Minibinder replacements against a HECT domain-containing protein

A tryptophan, the only one in the target sequence, sat partway along the helix that formed most of the binding site. The target was a HECT domain-containing protein from Actinopteri, possibly just one domain of it, and the binder was a 93-residue minibinder. All structures and binding effects here were computed rather than measured, and they could be mistaken.

Target sequence: MFRPDLSPAGSNKQHKEVLTLGFWADYLLDCEEKATAVCLEDLMMFATGLTAVPPAGMTPPPRIQFLSVSPFPVANTCANTLKLPICDSYSIFKANMDFGIQNAPGFGCS

Starting binder: HKKKKKGKSKKERKEAIELILILLIEIVEAPESESERLFKIFMKMAKEAGIEKKFLKKLEKIVKKFIKNKGKTKSRRKALRAWLRIIYELMKQ

This is the structural model for those sequences.
């Protein structure tokens, strides 16, 4: 479970982050439905280096942060942090998530 | 209860709606076994945030649909989009 690090309430930056979180939720449904080559285990591996959350949870707790300087997702697996690209449409967000995750080092090697 | 007569400020309302958005993400990410617990927390927080009864009724119905329709992606996506629309509208106020 990933907790988002949101900008201050009411800011224009937070507005874009909220829209991107909506796309994140849609993307999770696409992964669950197998509407993308990325499955939920691949997404977890990209973000944390693990395929599932352990029963005791994760340390540090998983987080979502936001990028405005890149169209592709970035992960810091030592911090269990997934950085989502700020985006204006789901179709572009999905394409960039699919591309970034599938082309990450170690995709399919786990 | 604190000393205040005024109830919630605009800032307190916006912060509470932000927490409700965070709970939305938690519910989307959660395994089915956690859904009922998280739903109860969501509704409690929405009520404490002072969200209007019309929105509370809509949110309750939509979130139940989302949780109930596990494995029915089209129905879950419809519910999710309706849920996000309400949260976005609340954040604009």
């Amino acid at each position: 479970m990933f907790r988002p690090d949101l900008s201050p309430a009411g800011s224009n930056k937070q507005h874009k982050e909220v829209l991107t979180l909506g796309f994140w939720a849609d993307y999770l449904l696409d992964c669950e439905e197998k509407a993308t080559a990325v499955c939920l285990e691949d997404l977890m591996m990209f973000a944390t280096g693990l395929t599932a959350v352990p029963p005791a949870g994760m340390t540090p707790p998983p987080r979502i942060q936001f990028l405005s300087v890149s169209p592709f997702p970035v992960a810091n697996t030592c911090a269990n942090t997934l950085k989502l690209p700020i985006c204006d449409s789901y179709s572009i967000f999905k394409a960039n998530m699919d591309f970034g995750i599938q082309n990450a080092p170690g995709f399919g090697c786990s | 209860h604190k000393k205040k007569k005024k109830g919630k400020s605009k800032k307190e309302r916006k912060e509470a709606i932000e927490l409700i958005l965070i709970l939305l993400i938690e519910i989307v990410e959660a395994p089915e076994s956690e859904s009922e617990r998280l739903f109860k927390i969501f509704m409690k927080m929405a009520k404490e945030a002072g969200i209007e009864k019309k929105f509370l009724k809509k949110l309750e119905k939509i979130v139940k649909k989302f949780i109930k329709n596990k494995g029915k992606t089209k129905s879950r996506r419809k519910a999710l989009r309706a849920w996000l629309r309400i949260i976005y509208e609340l954040m604009k106020q």

The starting binder met the target through its helices 1 and 4. Helix 1 lay against the target's N-terminal loop and target V18, L21, W24 and A25, while helix 4 ran along the target helix from Q14 to E33. A script chose the replacements and made each mutant from the running best.

1. L to F at position 21, in binder helix 1, changed a leucine that rested against target V18 and L21. The predicted effect was strongly unfavorable for binding. The mutant could not be placed reliably on the target, so no new contacts could be read. A rigid aromatic ring may have been too bulky for this nonpolar patch. The starting design remained the running best.

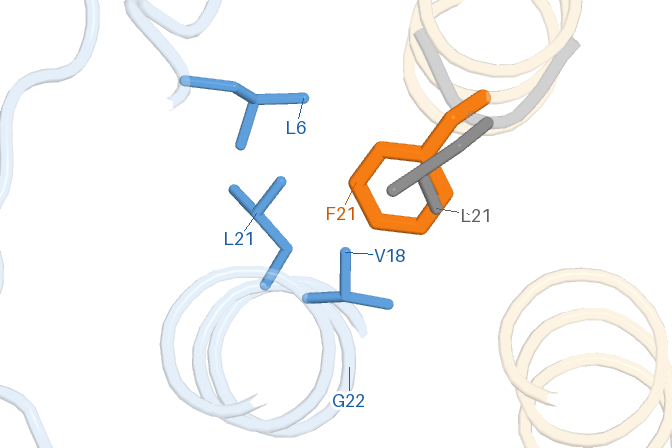
L to F at binder position 21, with the old side chain in gray, the new one in orange, and target L6, V18, L21 and G22 in blue. Dashes in these pictures mark polar contacts in a single prediction; the description keeps to bonds found in a majority of the models.

2. R to K at position 81, in helix 4, changed an arginine that formed a salt bridge with target D26. Introducing lysine lowered the binder's predicted affinity, and R81 stayed. The bound arrangement was uncertain. Lysine kept the charge, so arginine's longer reach or broader hydrogen-bonding group probably mattered.

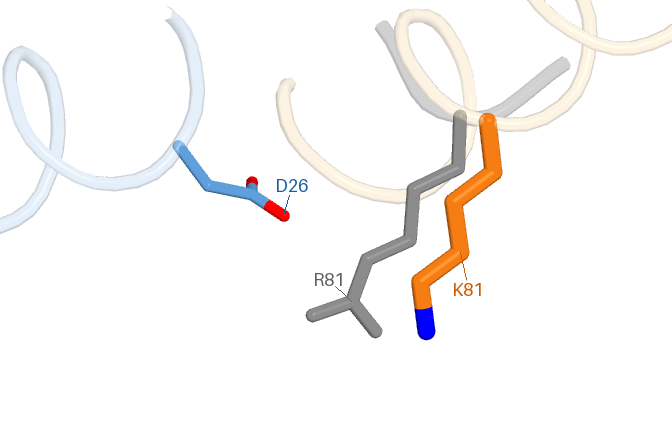
R to K at binder position 81, with target D26.

3. E to D at position 29 shortened a helix 1 glutamate that touched target M1 and F2 and hydrogen-bonded to the F2 backbone and to W24. The binder bearing aspartate fell far below the running best in the prediction and was dropped. No dependable complex emerged. With one methylene fewer, the side chain may have been unable to reach both hydrogen-bond partners.

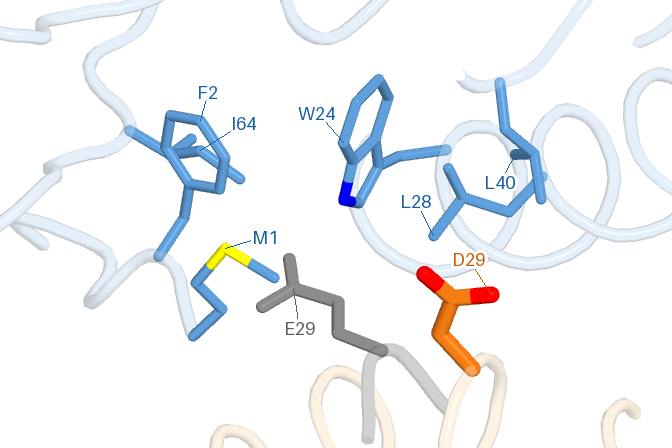
E to D at binder position 29, with target residues including M1, F2 and W24.

4. V to Y at position 28, in helix 1, enlarged a valine that sat against target A25. The replacement was flagged for a possible loss of computed affinity, and V28 stayed. The mutant's position on the target was unresolved. An alanine lets a neighboring helix approach closely, which may have left too little room for tyrosine.

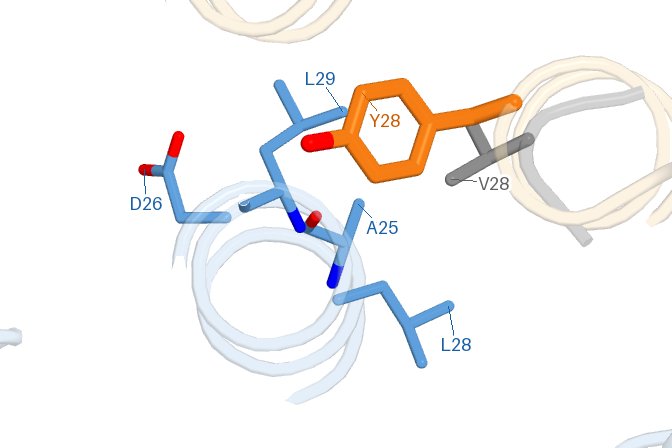
V to Y at binder position 28, overlaid on the earlier pose, with target A25, D26, L28 and L29.

5. I to L at position 22 came with E to Q at position 29, both in helix 1. The isoleucine had touched target R3 and P4, and the glutamate had contacted target M1, F2 and W24. The predicted effect was about neutral for binding, and the running best did not change. Binder L22 kept only the P4 contact, Q29 preserved the glutamate's contacts and hydrogen bonds, and Y88 newly reached target L19. Either both replacements mattered little or their effects offset each other.

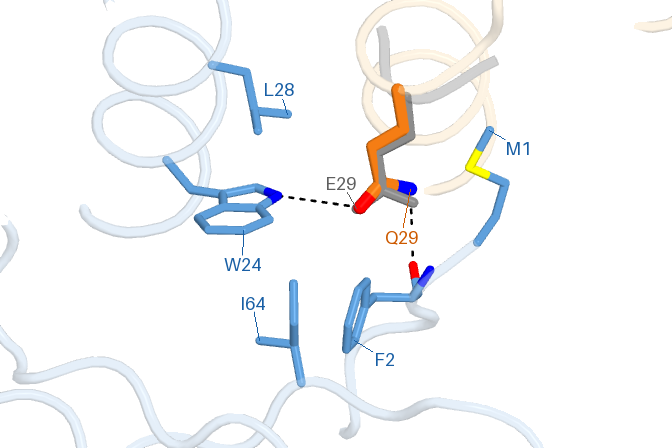
E to Q at binder position 29, with target M1, F2, W24, L28 and I64.

6. L to A at position 84, in helix 4, trimmed a leucine that lay over target G22. Introducing alanine sharply lowered the expected affinity, and L84 stayed. No trustworthy binding mode was found. Glycine leaves a hollow on a helix surface, and leucine probably filled it in a way that a methyl group could not.

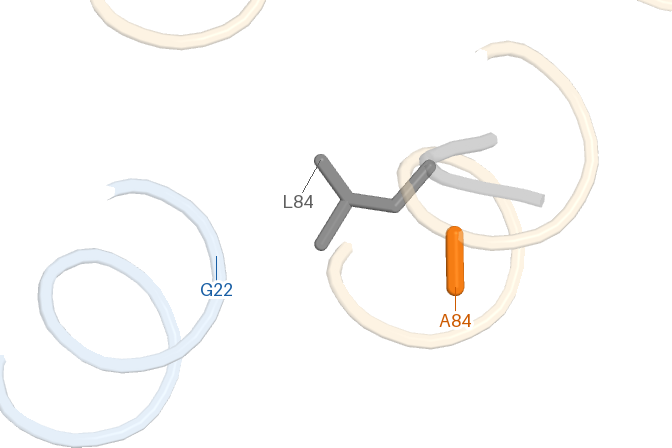
L to A at binder position 84, overlaid on the earlier pose, with target G22.

7. E to Y at position 29 came with R to Y at position 77. The glutamate had hydrogen-bonded to target F2 and W24. The arginine, in helix 4, had formed salt bridges with target D26, D30 and E33, hydrogen-bonded to the D26 backbone and touched L29. The binder bearing both tyrosines was predicted to underperform the running best by a wide margin and was discarded. It had no reliable placement. The rings may have fitted these polar sites poorly, but their separate effects were unknown.

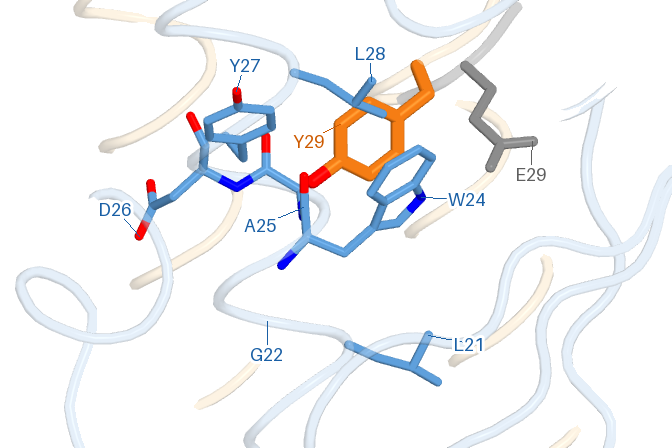
E to Y at binder position 29, overlaid on the earlier pose, with target residues including W24, A25 and L28.

8. E to L at position 18, in helix 1, came with R to L at position 77. The glutamate had touched target L6, and the arginine had paired with the acidic cluster of target D26, D30 and E33. The pair was flagged for a large predicted affinity loss and set aside. The complex was too uncertain to show contacts. Leucine offered the acidic cluster no polar partner, a plausible cost, though position 18 could also have contributed.

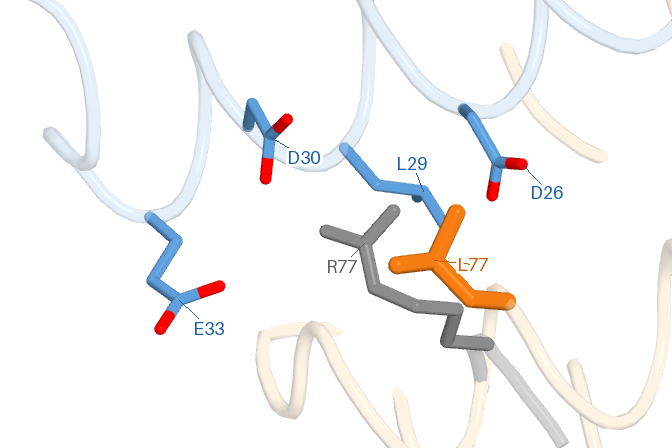
R to L at binder position 77, overlaid on the earlier pose, with target D26, L29, D30 and E33.

9. L to Y at position 21 came with I to T at position 25, one turn along helix 1. Both old residues had touched target L21, and the leucine also met target V18. The computed effect was strongly unfavorable for binding, and neither replacement was kept. The mutant found no well-defined seat. The result echoed phenylalanine at position 21 and again suggested crowding by a ring, although burying threonine's hydroxyl may also have been costly.

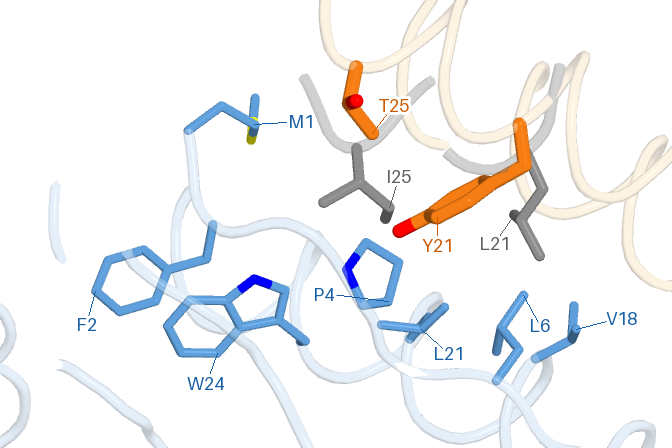
L to Y at binder position 21 and I to T at position 25, with target residues including V18, L21 and W24.

10. E to Q at position 29 was made alone, at the glutamate that touched target M1 and F2 and hydrogen-bonded to F2 and W24. Introducing glutamine raised the predicted affinity, and this mutant became the running best. Binder Q29 kept the hydrogen bonds and the packing against F2, but lost M1. A neutral amide of the same length may have been easier to bury beside aromatic residues. In hindsight, leucine at position 22 had probably cancelled this benefit in mutant 5.

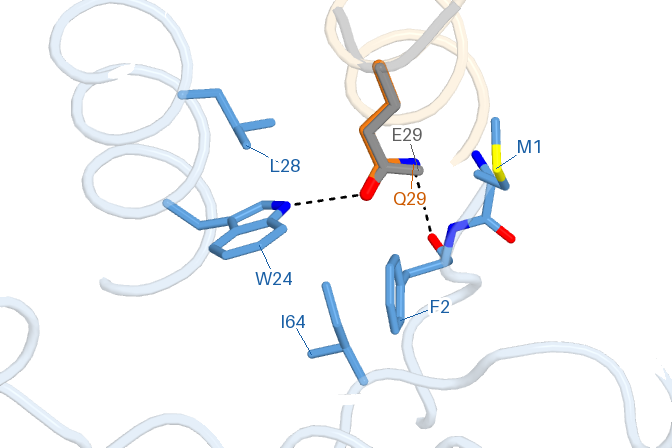
E to Q at binder position 29, with target residues including M1, F2 and W24.

11. K to L at position 92 changed a lysine near the end of helix 4 that had no lasting contact with the target. The binder bearing leucine underperformed the running best in the prediction, so K92 stayed. The leucine made no steady contact either, and the interface did not explain the loss.

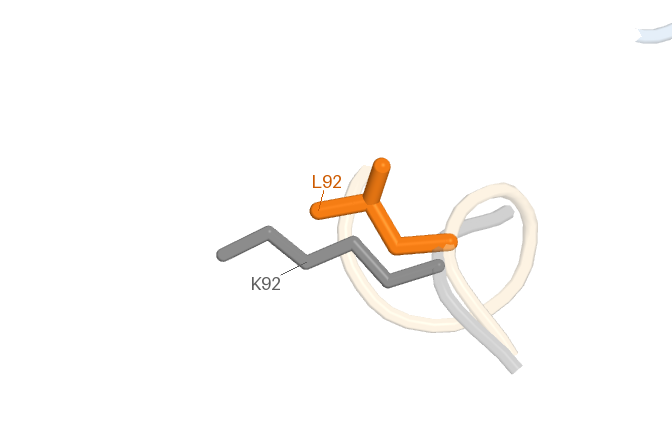
K to L at binder position 92, with no target residue near enough to draw.

12. L to M at position 21 changed the leucine lying against target V18 and L21. The replacement was flagged for a possible gain in computed affinity and joined Q29 in the running best. Methionine kept both contacts, while binder I25 gained target W24 and binder I22 lost target R3. A flexible, unbranched side chain probably adapted to a space that suited aromatic rings poorly.

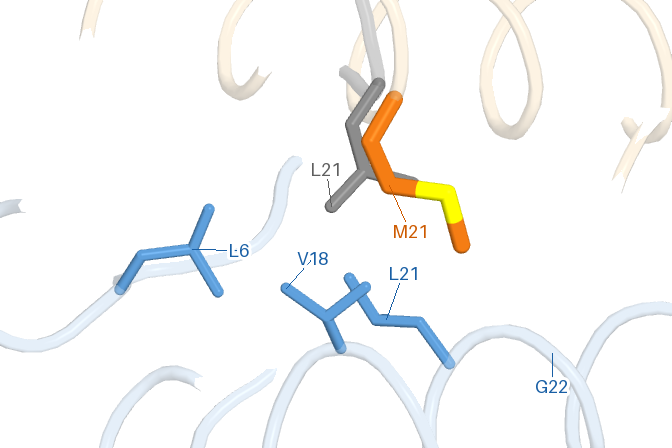
L to M at binder position 21, with target L6, V18, L21 and G22.

13. K to A at position 11, in helix 1, removed a lysine that made no persistent target contact. Introducing alanine lowered the modelled affinity, and K11 was retained. Alanine likewise had no regular partner on the target, so the contacts gave no reason for the result.

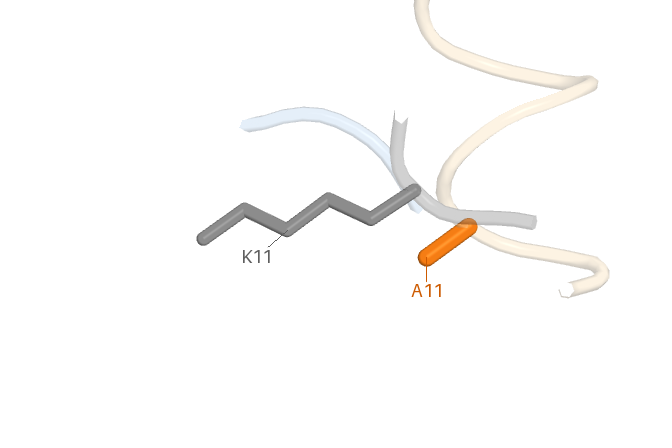
K to A at binder position 11, with no target residue within drawing distance.

14. I to V at position 25 shortened an isoleucine that by then touched target L21 and W24. The predicted effect was favorable for binding, and V25 was carried forward with M21 and Q29. Valine kept only target L21. Binder K14 newly touched target H15, binder E15 reached target G10, and binder E18 hydrogen-bonded to H15. Meanwhile binder M21, I22 and V28 lost contact with target L21, P4 and L28, respectively. The smaller side chain may have let helix 1 settle differently, bringing its earlier turns toward the target.

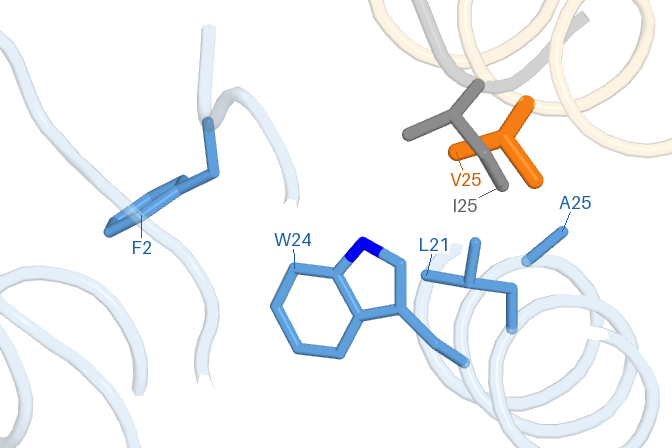
I to V at binder position 25, with target F2, L21, W24 and A25.

15. R to K at position 77 came with R to Y at position 81. In the running best, R77 touched target L29 and formed salt bridges with D30 and E33, while R81 paired with target D26 and D30. The binder bearing both replacements was predicted to do far worse than the running best and was dropped. Its docking was unreliable. Losing the charge at position 81 was a plausible cause, given that even lysine had fared worse there, but the pair did not isolate it.

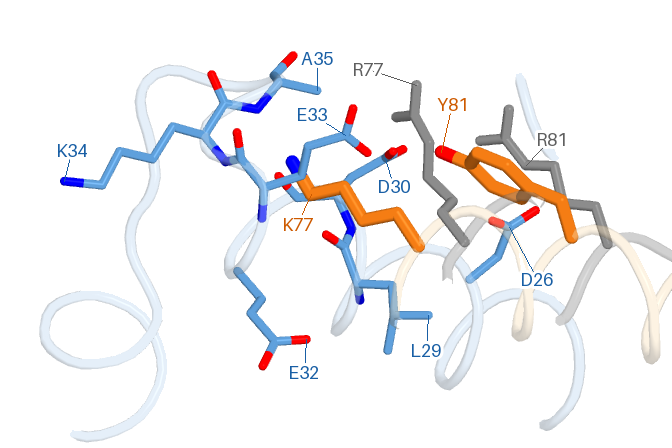
R to K at binder position 77 and R to Y at position 81, overlaid on the earlier pose, with target residues including D26, D30 and E33.

16. L to E at position 84 changed the leucine then covering target G22 and D26. The replacement was flagged for a large predicted affinity loss and was not kept. No credible bound structure resulted. A carboxylate would probably have been costly to bury over the glycine and repelled by D26. Together with the alanine result, this pointed to a need for nonpolar bulk.

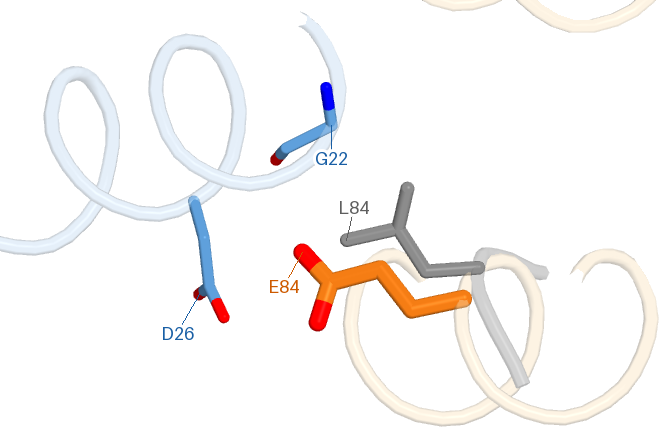
L to E at binder position 84, overlaid on the earlier pose, with target G22 and D26.

17. E to D at position 26, in helix 1, came with R to E at position 76, in helix 4. The glutamate had only grazed target M1 and R3, whereas the arginine formed a salt bridge with target E32. Introducing the pair greatly lowered the expected affinity, and the running best stood. The mutant's contacts could not be assigned. Charge reversal beside E32 seemed the likelier cause, though aspartate could also have weakened helix 1.

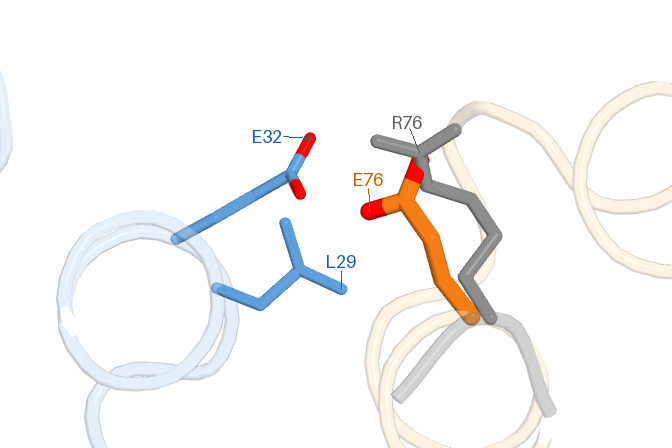
R to E at binder position 76, overlaid on the earlier pose, with target L29 and E32.

18. R to Q at position 77 came with Y to R at position 88, both in helix 4. The arginine had touched target L29 and paired with D30 and E33, and the tyrosine had rested on target L19 and F23. The binder bearing both outperformed the running best in the prediction and replaced it. Binder Q77 kept L29 and traded the salt bridges for a hydrogen bond to D30, while R88 touched only F23. A neutral polar group apparently sufficed at position 77, and the new arginine preserved the binder's net charge, but neither replacement could be credited alone.

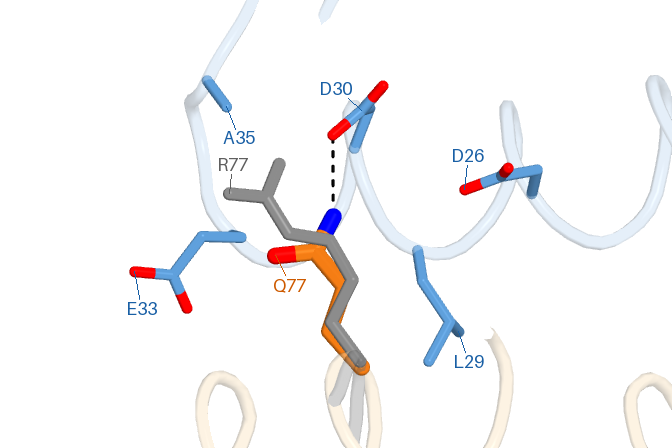
R to Q at binder position 77, with target D26, L29, D30, E33 and A35.

Mutant 18 was the best design overall, carrying M21, V25, Q29, Q77 and R88. It was predicted to bind far better than the start, and its interface was modelled with confidence.

Final binder: HKKKKKGKSKKERKEAIELIMILLVEIVQAPESESERLFKIFMKMAKEAGIEKKFLKKLEKIVKKFIKNKGKTKSRQKALRAWLRIIRELMKQ

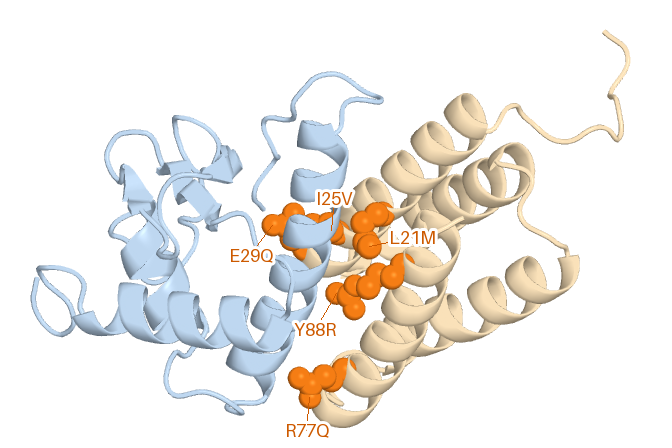
The whole final complex, with the target in pale blue, the binder in pale orange and the side chains that differ from the start as orange spheres.

On binder helix 1, the predictions favored nonaromatic, nonpolar side chains facing the target helix: methionine at position 21 against target V18 and G22, and valines at positions 25 and 28 against target L21 and A25. Position 29 did best with glutamine, uncharged and long enough to hydrogen-bond to the target's F2 backbone and W24. Binder K14, E15 and E18 extended the final interface toward target G10 and H15, though none was tested alone.

On helix 4, the predictions favored leucine at position 84 over target G22 and arginine at position 81 against target D26 and D30. Arginine at positions 76 and 88 and glutamine at position 77 had support only from paired replacements. The predictions disfavored aromatic rings at positions 21 and 28, a shorter side chain at 29, lysine at 81, a small or acidic residue at 84 and probably an acid at 76. They also cautioned against treating binder K11 and K92 as free to change merely because neither held a steady contact with the target.